# Editing a minibinder against a Thalassospira Impact N-terminal domain-containing protein

Target sequence: MQCACLCYPVVMKTIARAAFAETEEKKSRFLAELVPYDHLATRLAELRAAHPKANHHVTAYRYLNDEDQLIEHGKDDGEPSGTSGVPCLKVLQGRDLINVAVIVTRYFGGVKLGTGGLVRAYSGAANAVCSVADFIDYVPKAEAELFAGFSDAGTLEQACAQDGITVLDRQFDSMGTHIRISGPKDLVAELAGRFPIHRD

Starting binder: MGRNLVAGAYDEEKAREFFRAAKLLREALRRSEGKRTEVVEEVSEDGRVYRFVFRSDLSIEEIVRKLEEMRERVRR

In silico complex, binder last:
Amino acid sequence: MQCACLCYPVVMKTIARAAFAETEEKKSRFLAELVPYDHLATRLAELRAAHPKANHHVTAYRYLNDEDQLIEHGKDDGEPSGTSGVPCLKVLQGRDLINVAVIVTRYFGGVKLGTGGLVRAYSGAANAVCSVADFIDYVPKAEAELFAGFSDAGTLEQACAQDGITVLDRQFDSMGTHIRISGPKDLVAELAGRFPIHRD
Amino acid sequence: MGRNLVAGAYDEEKAREFFRAAKLLREALRRSEGKRTEVVEEVSEDGRVYRFVFRSDLSIEEIVRKLEEMRERVRR
């Protein structure tokens, strides 16, 4: 069941670059990284290779798929069920983070933490890496086709040159200039209103 | 011994922010509990990663909360 948390608008946050932190609890070391979700698979493989003696590589993530549906998961990676992945996921949820993943690499320190201790340790590691990350607003993206007749082509090109707009395609015909763009949803909608496709 | 936190930065500008935040944190804690908070700066061998090692008797949750507060003050 998809949780319908529609009580009020929430500005979601994401990251443009990775962050890391390390915490220690009862001699266990918790090496936490927060990465863009698209980097999770590659970074996890790198961390497994770089830390072959680590006991666990716990992960959690939240992202929007191509249909703007929220997908989220917490993975314990051999820790007792519910003691690591879910605590990390709850940190991401509580901070309204999207399109991110956290990876927590644990070296066991010889002192058992117990179930409650593990929950606190993993939550603490995830919070530590989030405390040092630089968050940016999540900006939903959209695409649109724009059109201008020959007298307005310069204005259209100038509008498409602004920050945040990516030109995907340009075509010229006997009626004028067609430009397909991608960018922030609200900006794309504004431009589509200014440069509506030619219907004739 | 104590609870440790290592914070990291991938560039010099972020490292300077953390240094200022760590200084504010150390000053705030000096007066409140008599507990010591030690912060050591380290740079990786390739010079690309800055690490800030916090050693304190405070809980990780309290260190995190205070670090976030100090970072916010530095950024204003």
């Amino acid at each position: 069941m998809q949780c319908a948390c529609l009580c009020y608008p929430v500005v979601m946050k994401t990251i443009a670059r990775a962050a890391f932190a390390e915490t220690e609890e009862k001699k266990s070391r918790f090496l936490a990284e927060l990465v863009p979700y698209d980097h999770l698979a590659t970074r996890l493989a790198e961390l497994r290779a770089a830390h072959p003696k680590a006991n666990h590589h716990v992960t959690a993530y939240r992202y929007l798929n191509d249909e703007d549906q929220l997908i989220e998961h917490g993975k314990d990676d051999g820790e007792p069920s519910g003691t690591s992945g879910v605590p990390c996921l709850k940190v991401l949820q509580g901070r309204d983070l999207i399109n991110v993943a956290v990876i927590v690499t644990r070296y066991f320190g010889g002192v058992k933490l117990g179930t409650g201790g593990l929950v606190r340790a993993y939550s603490g590691a995830a919070n530590a890496v989030c405390s040092v990350a630089d968050f940016i607003d999540y900006v939903p993206k959209a695409e649109a086709e724009l059109f201008a007749g020959f007298s307005d082509a310069g204005t259209l090109e100038q509008a498409c040159a602004q920050d945040g707009i990516t030109v995907l395609d340009r075509q010229f015909d006997s009626m004028g200039t067609h430009i397909r763009i991608s960018g922030p949803k609200d900006l794309v909608a504004e431009l589509a209103g200014r440069f509506p496709i030619h219907r004739d | 011994m104590g609870r440790n936190l290592v914070a990291g930065a991938y560039d010099e500008e972020k490292a300077r922010e953390f240094f200022r935040a760590a200084k504010l944190l150390r000053e705030a804690l000096r007066r409140s509990e008599g507990k010591r908070t030690e912060v050591v700066e380290e740079v990786s061998e390739d010079g690309r990663v800055y690490r800030f090692v916090f050693r304190s008797d405070l809980s990780i949750e309290e260190i995190v909360r205070k670090l976030e507060e100090m970072r916010e003050r530095v950024r204003r």

All structures and binding effects here are predicted by computation, and none has been measured in a lab.

## Helix 2 and strand 1

The first variant combines L67F and R75I in the binder's helix 2. Leu67 only grazes target Ser131 and Val132, while Arg75 forms a salt bridge with target Asp134. Predicted binding strength is higher than for the starting design, so both edits carry forward. Phe67 rests against Val132, and Ile75 makes no lasting contact. The larger ring may fill space that leucine leaves open, though neither edit is tested alone.

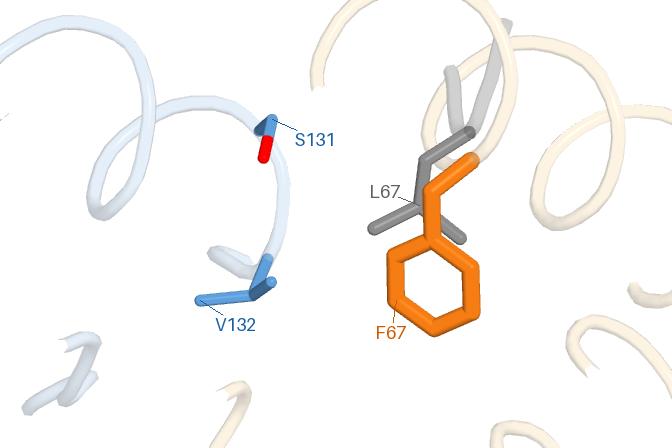
L67F beside target Ser131 and Val132, with the old side chain gray, the new one orange and target residues blue. Each close-up shows one of several predicted models, with close polar atoms joined by dashes; some don't hold up in repeat predictions, and the text doesn't count them.

Next come N4I and I75R. Asn4, in strand 1, shares a backbone hydrogen bond with target Glu24, while Ile75 has no steady partner. For this pair, computed binding is lower, and the running best stays. Ile4 keeps the bond and adds packing, and Arg75 regains its salt bridge, but binder Gly8 loses its backbone bond to target Phe20. Weaker strand pairing may outweigh those gains.

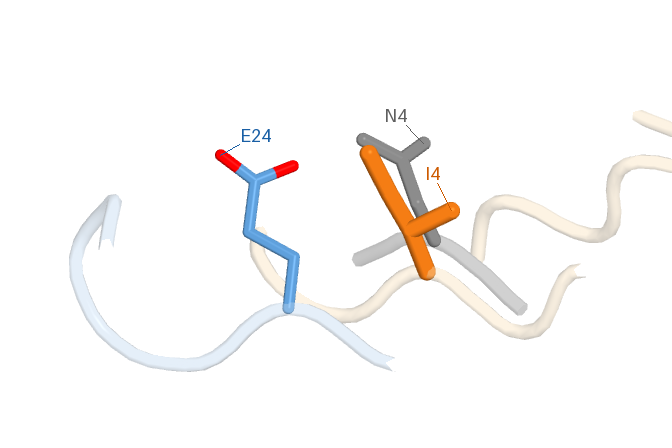
N4I beside target Glu24.

A7M enlarges a strand 1 alanine that just brushes target Phe20 and Val132. The variant is predicted to engage the target less strongly than the running best does. Met7 reaches Val132, but binder Phe67 loses its contact there, suggesting that the two compete for one patch.

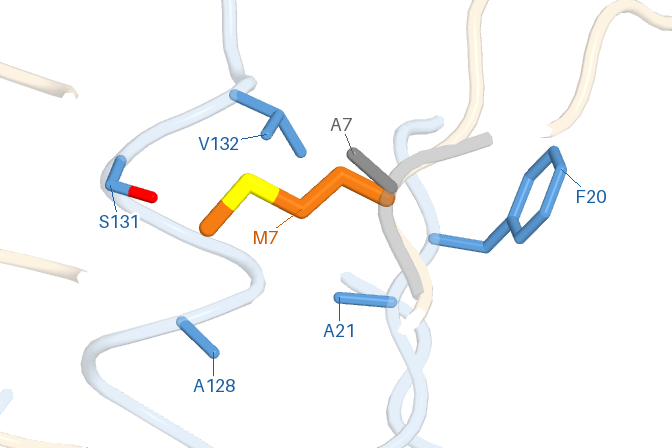
A7M among target Phe20, Ala21, Ala128, Ser131 and Val132.

A9I changes another strand 1 alanine, this one with no regular target contact. Applied to the running best, it is expected to disfavor binding. Ile9 meets target Val132, while binder Val6 and Tyr10 lose their packing against target Glu22 and Ala19, respectively. The added bulk may disturb how the strand sits.

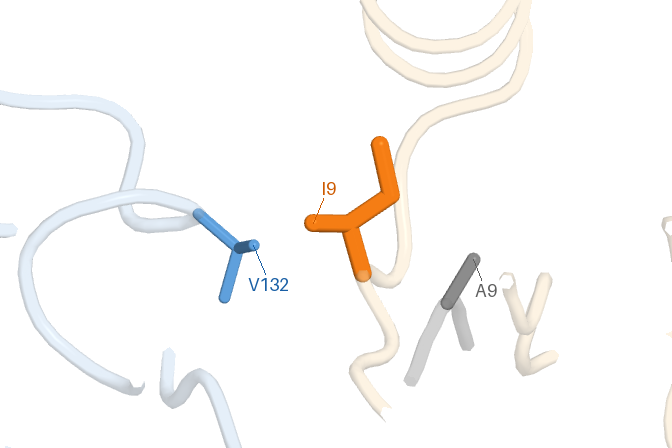
A9I next to target Val132.

G8I adds a side chain at Gly8, which holds target Phe20 through a backbone hydrogen bond. Modelled binding strength seems higher than for the running best, and the edit is kept. Ile8 retains the bond and lies against target Phe20, Ala21 and Glu22. A beta-branched residue suits a strand better than flexible glycine does, so it probably steadies the pairing while burying more surface.

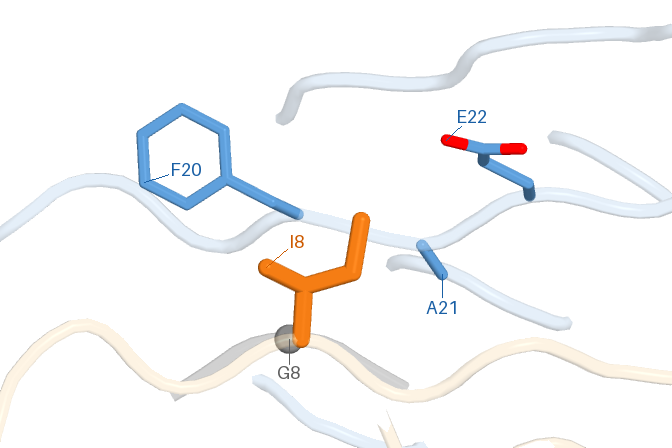
G8I alongside target Phe20, Ala21 and Glu22.

## The charged face of helix 2

R71S shortens an arginine that hydrogen-bonds to the backbones of target Ser131 and Ala133, leans on Val132 and forms a salt bridge with Asp134. For R71S, predicted binding is much lower. Ser71 keeps none of these contacts, and binder Ile8 also loses its backbone bond. Serine likely lacks both the reach and the charge to hold the end of this target helix.

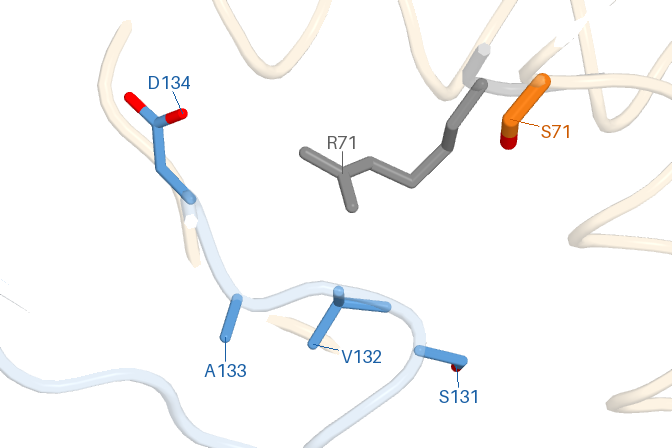
R71S with target Ser131, Val132, Ala133 and Asp134.

E68L replaces a glutamate that pairs with target Arg95 and sits against target Ser131. This variant is computed to engage the target far less strongly than the running best does. Leu68 still touches Ser131 but cannot form the salt bridge, which suggests that charge is the main contribution at this position.

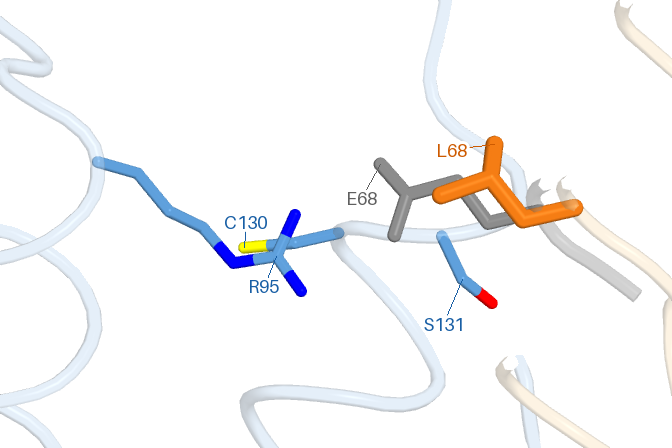
E68L near target Arg95, Cys130 and Ser131.

## The strand pairing and its neighbors

N4I now comes with I8G. In the running best, Asn4 only skims target Glu22 and Thr23, while Ile8 bonds to target Phe20 and covers Phe20 through Glu22. Together, the edits are predicted to disfavor binding heavily. Ile4 gains a backbone bond and packing at target Glu24, but Gly8 hardly reaches Phe20. Losing Ile8 is a plausible cause given its earlier effect alone, although N4I may contribute.

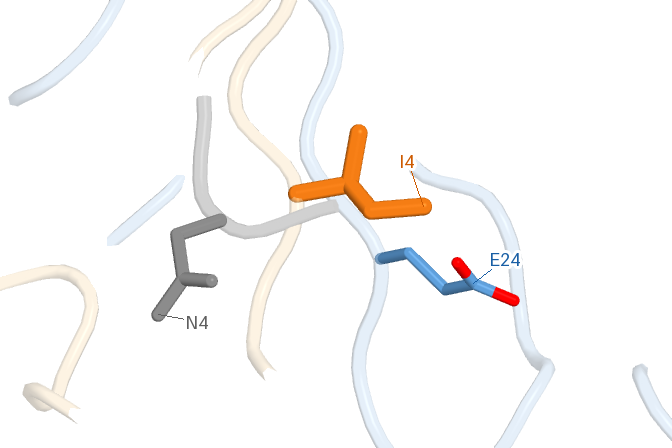
N4I, from the variant that also carries I8G, beside target Glu24.

D11H and R71E alter two salt-bridging residues: loop residue Asp11 pairs with target Arg17, and Arg71 grips the target from Ser131 through Asp134. Predicted binding strength falls far below that of the running best. His11 and Glu71 make only glancing contacts, and the strand pairing slips, with binder Ala7 replacing Val6 opposite target Glu22. Glu71 may be repelled by Asp134, but the two edits' effects cannot be separated.

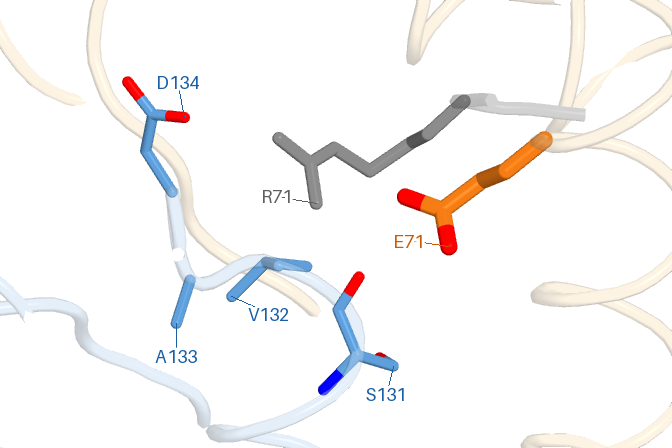
R71E with target Ser131 through Asp134.

L5V and V6L swap neighboring side chains in strand 1. Leu5 contacts target Ala128, and Val6 has both a backbone bond and packing with target Glu22. For the swap, computed binding is much lower. Leu6 preserves both contacts, whereas Val5 touches target Thr23 instead of Ala128, and binder Ile8 comes off Glu22. Valine may be too short to reach the target helix from position 5.

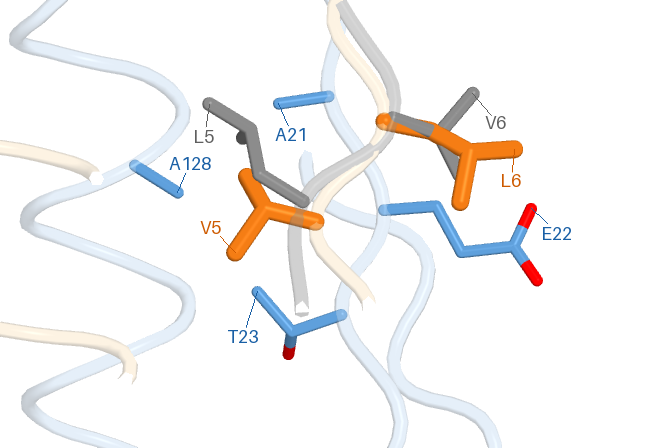
L5V and V6L among target Ala21, Glu22, Thr23 and Ala128.

## Aromatic contacts in helix 1 and the adjoining loop

F18Y adds a hydroxyl to Phe18, a helix 1 residue resting on target Val132. The variant is expected to engage the target far less strongly than the running best does. No reliable bound arrangement emerges, so there are no new contacts to interpret. One possibility is that the hydroxyl lands in a tight, nonpolar space without a hydrogen-bond partner.

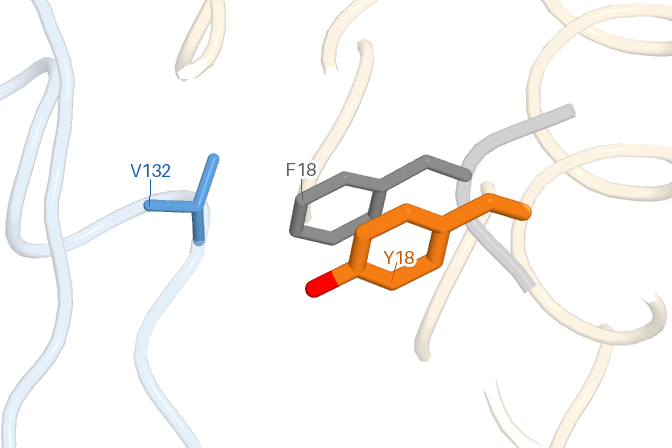
F18Y near target Val132, with the variant laid onto the earlier design's pose.

Y10F removes the hydroxyl from loop residue Tyr10, which lies against target Phe20. Applied to the running best, it is roughly binding-neutral in the prediction, and Tyr10 stays. Phe10 makes the same contact, so the ring appears to do the work.

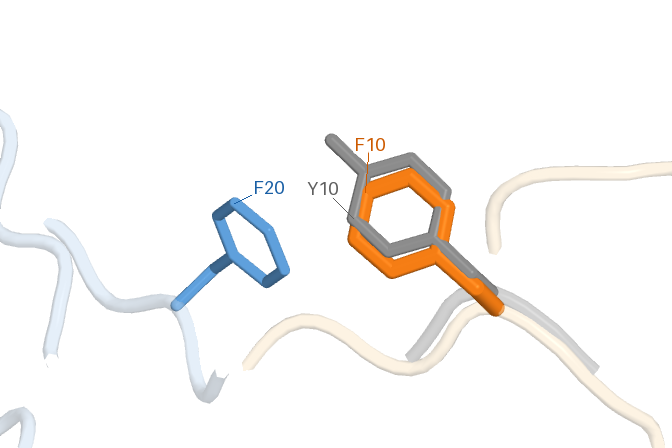
Y10F beside target Phe20.

## Binder positions facing the target helix

E61M changes a helix 2 glutamate that has no persistent target contact. Predicted binding strength is higher than for the running best, and Met61 joins the design. It settles against target Asn127. Its flexible, uncharged side chain probably extends the packing along the target helix, next to binder Val64.

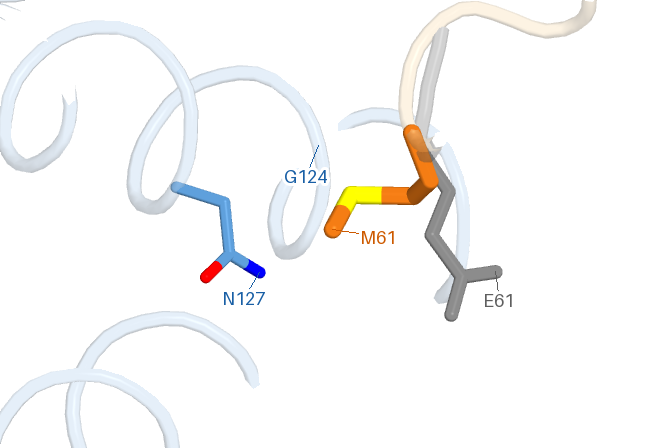
E61M near target Gly124 and Asn127.

L5V is then paired with A9I. Leu5 touches target Ala128, while Ala9 has no stable partner. For this pair, modelled binding is lower. The binder shifts: Val5 makes a backbone bond with target Glu24, Ile9 meets target Phe20 and Ala21, and Ala7 takes over Val6's bond to target Glu22. The new strand register apparently fits less well than the old one.

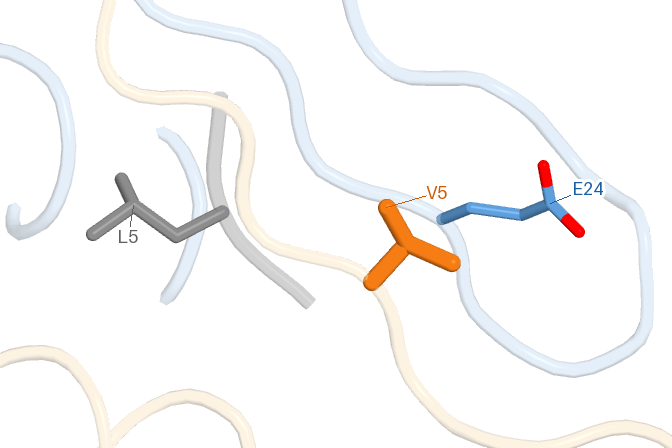
L5V beside target Glu24, with the old binder laid onto the new pose.

L5V alone isolates the change to the leucine that contacts target Ala128. This variant is predicted to engage the target far less strongly than the running best does. Val5 touches target Thr23 instead, and binder Lys14 loses its hydrogen bond to the backbone of target Val132. Every Val5 variant gives up this position's Ala128 contact, which supports the idea that leucine's reach matters.

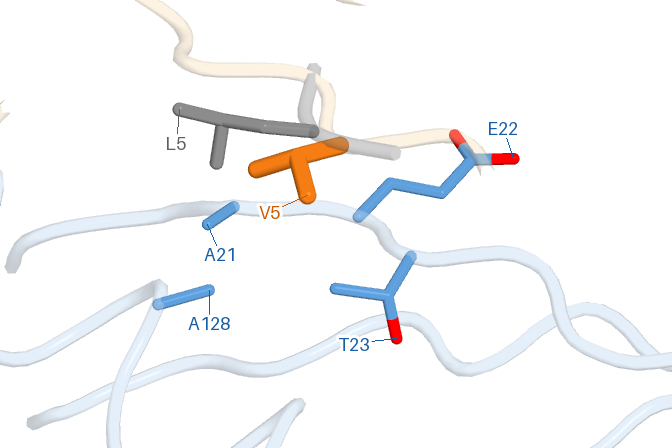
L5V among target Ala21, Glu22, Thr23 and Ala128.

A7M returns, now with Ile8 and Met61 present, and with Ala7 still only brushing target Phe20 and Val132. Applied to the running best, it is computed to disfavor binding sharply. Met7 again reaches Val132, while binder Leu5 loses target Ala128 and binder Ile8 loses target Ala21. In both backgrounds, methionine seems to gain its contact by displacing others.

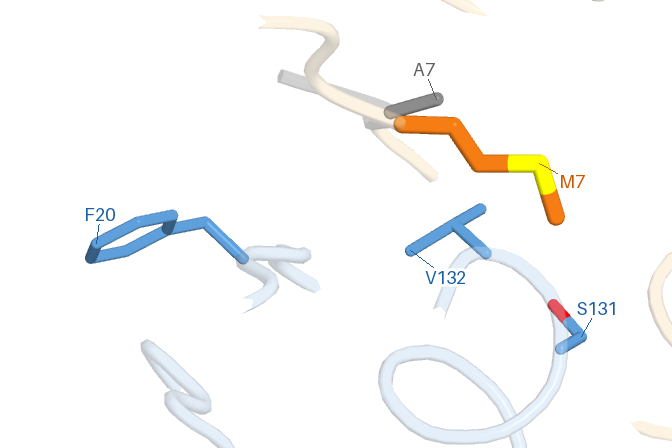
A7M near target Phe20, Ser131 and Val132.

## The whole interface

The best design overall carries G8I, E61M, L67F and R75I. It is predicted to bind far better than the starting design, and its interface is modelled with confidence.

Final binder: MGRNLVAIAYDEEKAREFFRAAKLLREALRRSEGKRTEVVEEVSEDGRVYRFVFRSDLSIMEIVRKFEEMRERVIR

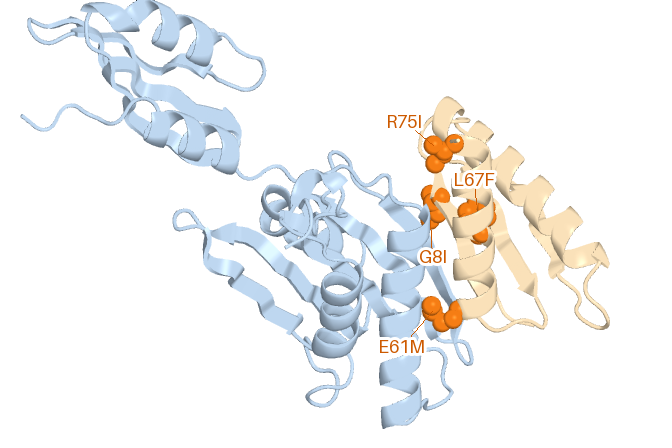
The final complex, with the target pale blue, the binder pale orange and the side chains that differ from the start as orange spheres.

The predictions favor a binder strand paired in register with target Phe20, Glu22 and Glu24, through the backbones of binder Ile8, Val6 and Arg3. Along that strand, they prefer isoleucine to glycine at position 8, leucine at 5 to reach target Ala128, and small alanines at 7 and 9. Either tyrosine or phenylalanine serves at position 10.

Against the target helix, they favor nonpolar packing: binder Phe18 on Val132 and binder Met61 on Asn127. Binder Phe67 also covers Val132, though its benefit is seen only together with R75I. Around this patch, matching charges appear important, particularly binder Glu68 with target Arg95, and binder Arg71 with target Asp134 and the nearby backbone.

The predictions argue against removing those charges, shortening Leu5, adding a hydroxyl to Phe18, or crowding target Val132 from positions 7 and 9, where a new contact tends to cost existing ones.